# Side chains at the interface of a minibinder and an SRPBCC domain-containing protein

The surface that this minibinder covers on its target, an SRPBCC domain-containing protein, is mostly helical, with nearby loops and a bit of strand completing the patch. It mixes large hydrophobic side chains, small alanines and glycines, and several polar residues.

Target sequence: MFEAVNWPQAMVPSRSPIHFTNELEVAASPETVWSLLVDPEAWPSFYPGVEHVQLLDGHDSLRLGTRFETNLAGQDVFASVQEFEPMTRIAWGGYPKAAEASKAYHAWIITPTPNGCHLWTEETMQGPFWIELAKNAPDAFWRTHEQLLAALAKIATERGDRSGASGPVAR

Starting binder, 65 residues: MSDKELVIEVEYMGEDDEDARDENGRFLDVTVRITYGDEEYTFRNITQNLAEAVIRWMTFYLLLN

Predicted starting complex, target first:
């Protein structure tokens, strides 16, 4: 059923001052949700605070080992994809350029359900920038990720309604 | 009708002191005060780079809600 996150040793929850989880049932297929998660051009449409994503390896989508930069909530972030199992798991680790000692690891688990899929996201964070934010706004990370899941689910459901998109084409 | 007002105030410590800046001219010690409606947030003794990141992150967070 639900499987645990495969944490890198350095970013396990027991070593991380900040650790949170979010989850949501989505009325869209694992394939539809996956297609959004791996598509840098789609991120601004659902990922709160993301303006653009630039892949550093010349690829057009995220893959295992893809290094990327994004402007997330005003942060220039460097990240790389560290886990990649199509339609099932994706995870990336990274840090803000302005705060290289402040690391984060963000994992996604997608599980099929009768009506679509279940999304699990889990994140650990370490370092002074994240800790400073958490001290002054302790629920902020959890709340912003609730908004992320809601926005992703909305876009995925709209694309999954696909009655005008790819339904008639035998694929 | 009207949205809550977002006010951001930044204090740069040692503005007249060249030793208050790193090799790129950015301040080493900044205090940021953010007011949003009746809510106040204070981030003290952080670098200018962190202050700018904090302002952007907090602006994103406050306006999202």
């Amino acid at each position: 059923m639900f499987e645990a996150v495969n944490w890198p040793q350095a970013m396990v929850p027991s070593r991380s001052p900040i650790h949170f989880t979010n989850e949501l049932e989505v009325a869209a297929s694992p394939e539809t949700v996956w297609s959004l998660l791996v598509d840098p051009e789609a991120w601004p449409s659902f990922y709160p605070g993301v303006e653009h994503v630039q892949l550093l390896d010349g690829h057009d989508s995220l893959r295992l080992g893809t290094r990327f930069e994004t402007n997330l909530a005003g942060q220039d972030v460097f990240a790389s994809v560290q886990e990649f199992e199509p339609m099932t798991r994706i995870a990336w680790g990274g840090y803000p350029k302005a705060a290289e000692a402040s690391k984060a690891y963000h994992a996604w688990i997608i599980t099929p359900t009768p009506n679509g899929c279940h999304l699990w996201t889990e994140e650990t964070m370490q370092g002074p920038f994240w800790i400073e934010l958490a001290k002054n706004a302790p629920d902020a990370f959890w709340r912003t990720h609730e908004q992320l899941l809601a926005a992703l689910a909305k876009i995925a459901t709209e694309r999954g309604d696909r009655s005008g998109a790819s339904g008639p084409v035998a694929r | 009708m009207s949205d809550k007002e977002l006010v951001i105030e930044v204090e740069y410590m040692g503005e007249d002191d060249e030793d208050a800046r790193d090799e790129n001219g950015r301040f080493l010690d900044v205090t940021v005060r953010i007011t949003y409606g009746d809510e106040e947030y204070t981030f003290r003794n952080i670098t200018q780079n962190l202050a700018e990141a904090v302002i952007r992150w907090m602006t994103f967070y406050l306006l999202l809600n």

The binder's helix lies against target F129, L133 and A140 and reaches the loops around P48 and A73, while its third strand meets target E132, L133 and N136. Each design makes one replacement in the parent sequence, meaning the best sequence so far. Every structure here, and every gain, loss or neutral result, is a computational estimate rather than a measurement.

## W57V

Binder W57 sits in the helix and touches target A73, L133, A140 and F141. With valine in its place, the modelled interaction gets much weaker, and the starting sequence remains the parent. No reliable placement of the binder emerges. Valine is probably too short to span these hydrophobic residues, and its branching next to the backbone suits a helix poorly.

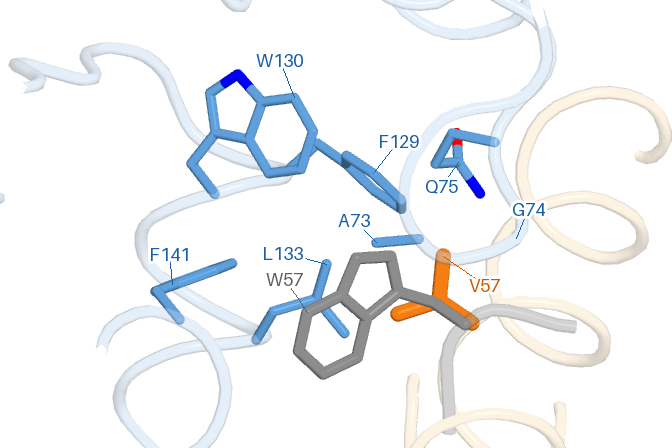
W57V, with the old side chain in gray, the new one in orange, and target residues including A73, L133 and F141 in blue. Each close-up shows one of several predicted models, with close polar atoms joined by dashes; a bond that most other predictions lack is treated as absent in the text.

## W57F

This design puts phenylalanine in place of the same tryptophan, among target A73, L133, A140 and F141. The result is a predicted gain, and W57F enters the parent sequence.

F57 keeps all those partners, although binder Y41 loses its contact with target N136. The contacts alone do not explain the gain, but a smaller aromatic ring may fit the same space with less strain.

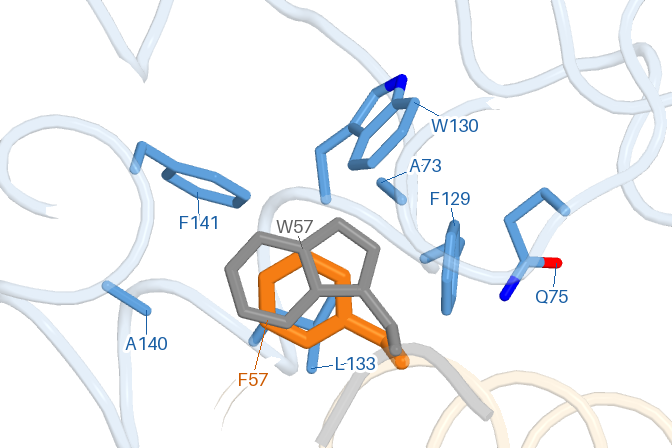
W57F among target A73, W130, L133, A140 and F141.

## L64I

Near the end of the binder helix, L64 rests against target P48 in the new parent sequence. Replacing it with isoleucine weakens the modelled interaction, so leucine stays. I64 touches target Q147 instead of P48. The two side chains are the same size, which suggests that shape, or isoleucine's lower preference for helices, is responsible.

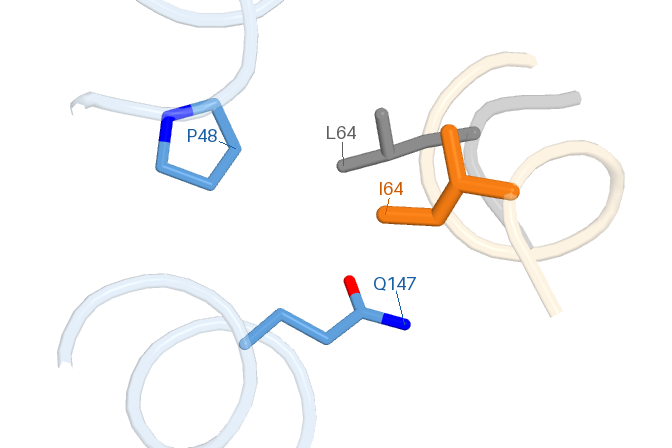
L64I with target P48 and Q147.

## F43L

F43, on the binder's third strand, lies against target E132, L133 and N136. Leucine here brings a large predicted loss and is not kept. The binder's position becomes too uncertain for new contacts to be read. Leucine is still hydrophobic, but it may lack the broad, flat face needed to cover this stretch of target helix.

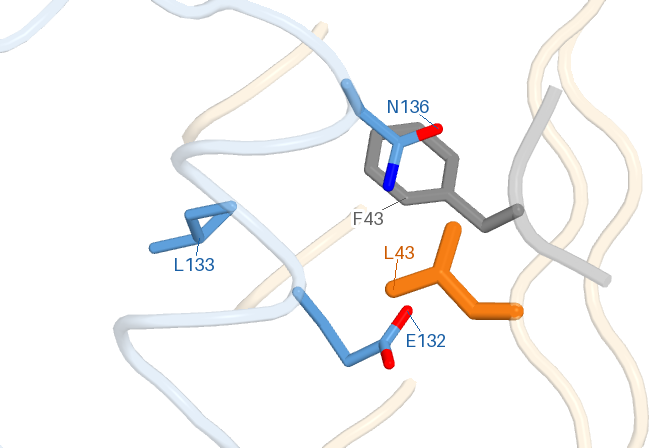
F43L beside target E132, L133 and N136.

## Y61L

From the binder helix, Y61 touches target A140, R143 and T144 and forms a hydrogen bond with R143. When it becomes leucine, the modelled interaction is far weaker, and the parent sequence keeps tyrosine. There is no dependable structure of the complex. Leucine removes both the ring and the hydroxyl, so this design alone cannot separate their contributions.

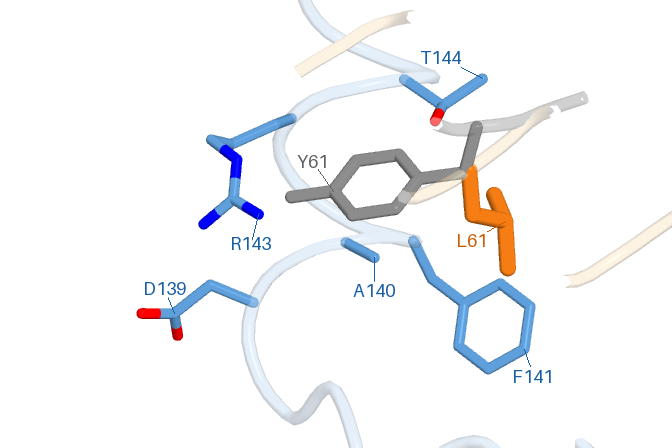
Y61L near target A140, R143 and T144.

## M58F

Binder M58 reaches from the helix to target L133 and A137. Phenylalanine in its place gives a large predicted loss, leaving the parent sequence unchanged. The binder finds no well-defined position. Methionine can bend to fit a narrow space, where a rigid ring plausibly crowds its neighbours.

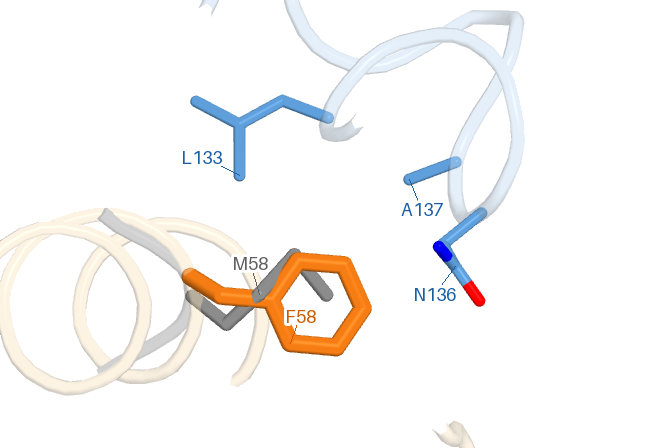
M58F with target L133, N136 and A137.

## F60V

F60, also in the binder helix, bridges the target's loop residues P48, G49 and A73 and its helical T144. Exchanging it for valine makes the modelled interaction much weaker, so F60 remains. Of those partners, V60 reaches only A73. The target's side chains are small here, and the binder probably has to supply the bulk that closes the gap.

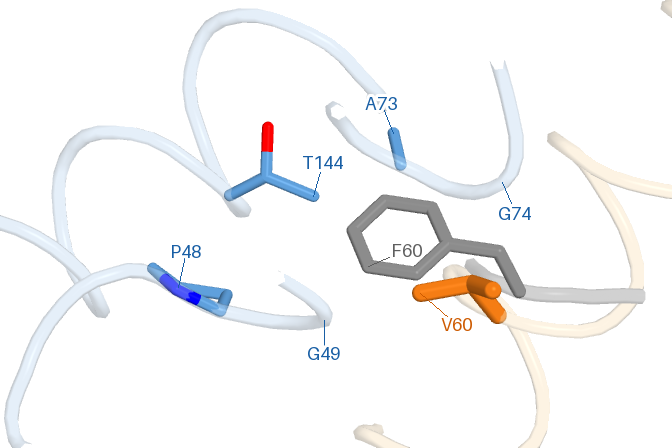
F60V facing target P48, G49, A73 and T144.

## F60L

Here leucine replaces the ring of binder F60 between target P48, G49, A73 and T144. The predicted loss is again large, and the replacement is dropped.

L60 only grazes target P48. Elsewhere, binder Y41 gains a contact with target N136, but binder I46 and V54 part from target E132 and L133 respectively, and binder Y61 loses its hydrogen bond to R143. A poor fit at one position appears to disturb the wider interface.

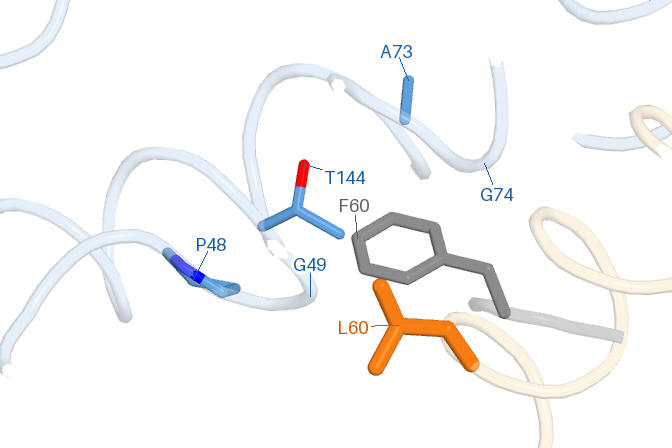
F60L with target P48, G49, A73 and T144.

## M58V

Valine takes the place of binder M58, which touches target L133 and A137. The modelled interaction weakens sharply, and methionine is retained. The complex has no trustworthy arrangement to inspect. Since both a bulkier and a shorter residue fare badly, this position seems to depend on methionine's slim, flexible reach.

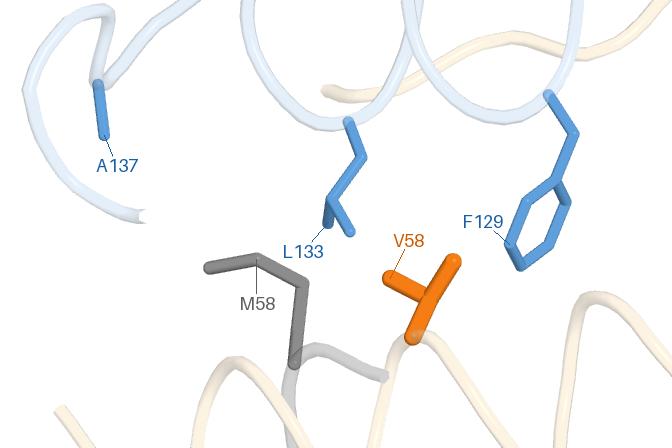
M58V near target F129, L133 and A137.

## F57M

Binder F57, nestled against target A73, L133, A140 and F141, becomes methionine. A large predicted loss follows, so the parent sequence keeps F57. The binder cannot be placed with any certainty. Taken with valine, tryptophan and phenylalanine, this suggests that the site needs an aromatic ring and that hydrophobicity alone is not enough.

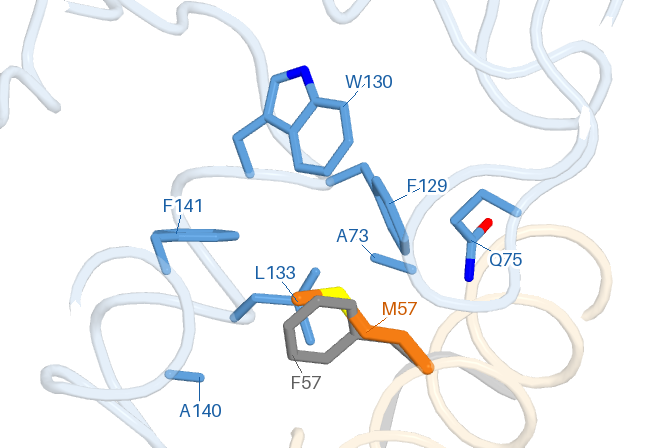
F57M among target A73, L133, A140 and F141.

## F60I

Isoleucine stands in for binder F60, whose ring meets target P48, G49, A73 and T144. The modelled interaction comes out far weaker, and the parent sequence is unchanged.

I60 touches only target G49. Binder Y41 picks up target N136, but binder I46 leaves E132, binder L64 leaves P48, and the hydrogen bond from Y61 to target R143 disappears. Like valine and leucine, isoleucine seems too small to cover this patch.

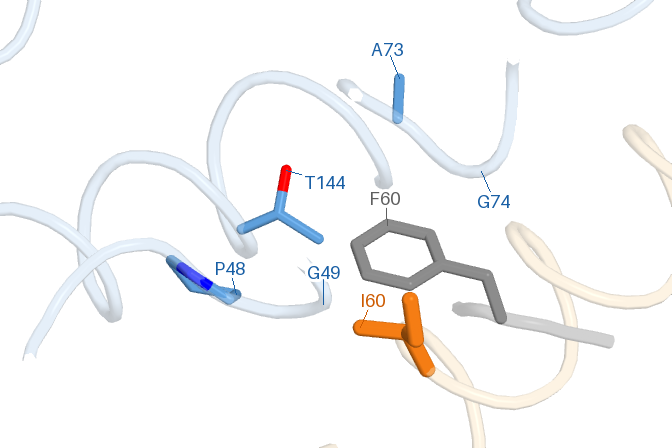
F60I opposite target P48, G49, A73 and T144.

## I46K

On the binder's third strand, I46 leans on target E132. Replacing it with lysine produces a large predicted loss, so isoleucine stays.

Lysine could in principle pair with the glutamate, but there is no credible bound structure to show such a salt bridge. Isoleucine may be more useful as nonpolar packing, against the carbon atoms of E132 or within the binder itself. A nearby opposite charge does not guarantee a benefit.

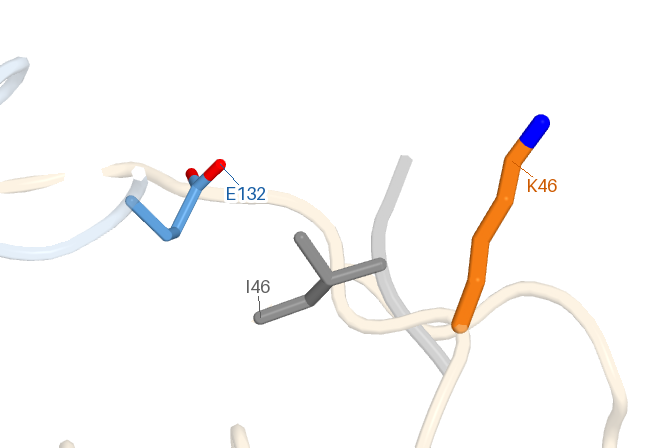
I46K laid onto the parent's bound structure, beside target E132.

## F60W

Tryptophan replaces binder F60 at its meeting point with target P48, G49, A73 and T144. The modelled interaction gets stronger, and F60W joins W57F in the parent sequence.

W60 lies against target A73, G74 and T144, trading the packing at P48 and G49 for G74. Binder Y61 stops packing against target R143 but keeps its hydrogen bond. A broad aromatic face probably covers these small residues better, which also fits the losses with valine, leucine and isoleucine.

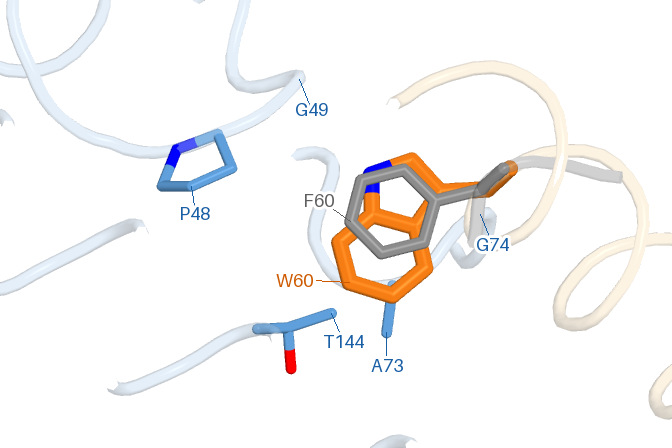
F60W with target P48, G49, A73, G74 and T144.

## L50F

Early in the binder helix, L50 contacts target F129 and E132. Changing it to phenylalanine causes a large predicted loss, and leucine is kept.

F50 holds both partners and adds target P128, while binder Y41 gains target N136. However, binder I46 and V54 lose touch with target E132 and L133 respectively. The ring may prop the neighbouring surfaces apart, so that extra local contact costs packing elsewhere.

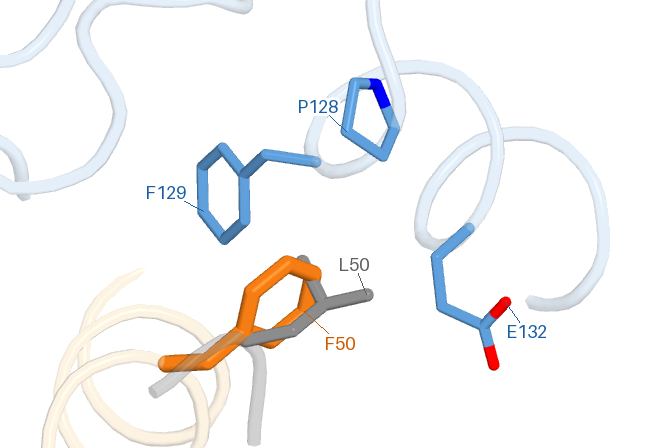
L50F beside target P128, F129 and E132.

## Y61F

Binder Y61 now touches target A140 and T144 and hydrogen bonds to R143. Phenylalanine, which lacks only the hydroxyl, leaves the modelled interaction about the same, and the parent sequence keeps tyrosine.

F61 rests against target A140, R143 and T144 without the hydrogen bond. Set beside the large predicted loss with leucine, this points to the ring as the important part of tyrosine here.

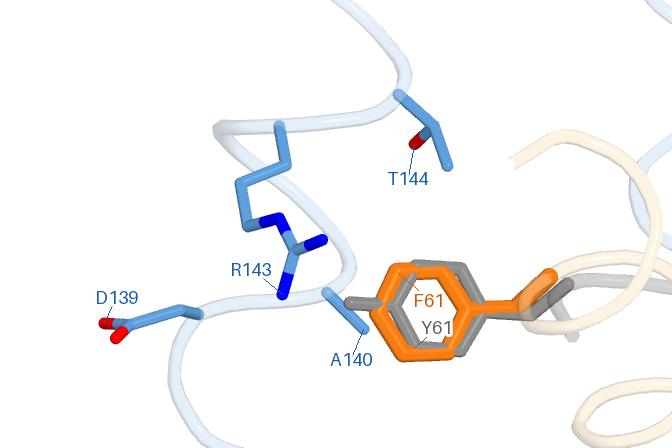
Y61F near target A140, R143 and T144.

## N65Q

N65, the binder's C-terminal residue, sits just beyond the helix and hydrogen bonds to target Q147. Lengthening it to glutamine yields a predicted gain, and the replacement is carried forward. Q65 bonds to the same partner, so the contacts offer no clear explanation. The extra methylene group may allow a more relaxed geometry.

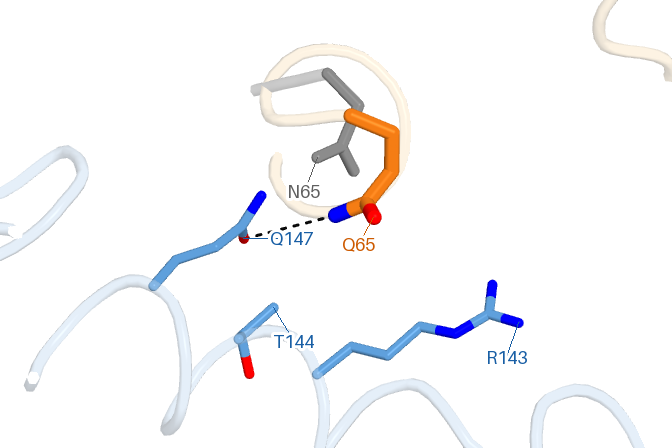
N65Q with target R143, T144 and Q147.

## W57F/F60W/N65Q

The best design overall carries W57F/F60W/N65Q. Its modelled interaction is much stronger than that of the starting binder, and its interface is predicted with confidence. In this complex, binder F57 also touches target W130, and binder W60 forms a hydrogen bond with the backbone of target P48.

Final sequence: MSDKELVIEVEYMGEDDEDARDENGRFLDVTVRITYGDEEYTFRNITQNLAEAVIRFMTWYLLLQ

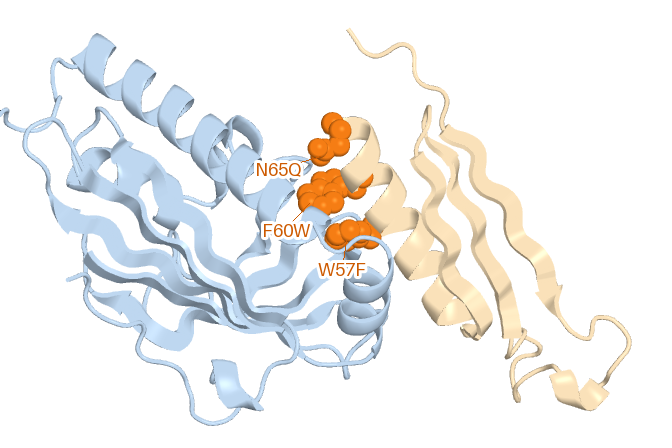
The whole complex, with the target in pale blue, the binder in pale orange and the W57F/F60W/N65Q side chains as orange spheres.

## What this target wants from a binder

The predictions favor a helix with aromatic rings at binder positions 57, 60 and 61, each sized to its site. Phenylalanine does best at 57, against target L133 and F141, and tryptophan at 60, across target A73, G74 and T144. Either tyrosine or phenylalanine serves at 61, over target A140.

Around these rings, they favor flexible methionine at binder position 58, leucine at 50 and 64, and glutamine at 65 to meet target Q147. On the strand, they prefer keeping F43 and I46 against the target helix near E132.

The replacements they disfavor are aliphatic side chains at 43, 57, 60 or 61, added rings at 50 or 58, branching next to the backbone at 58 or 64, and lysine at 46.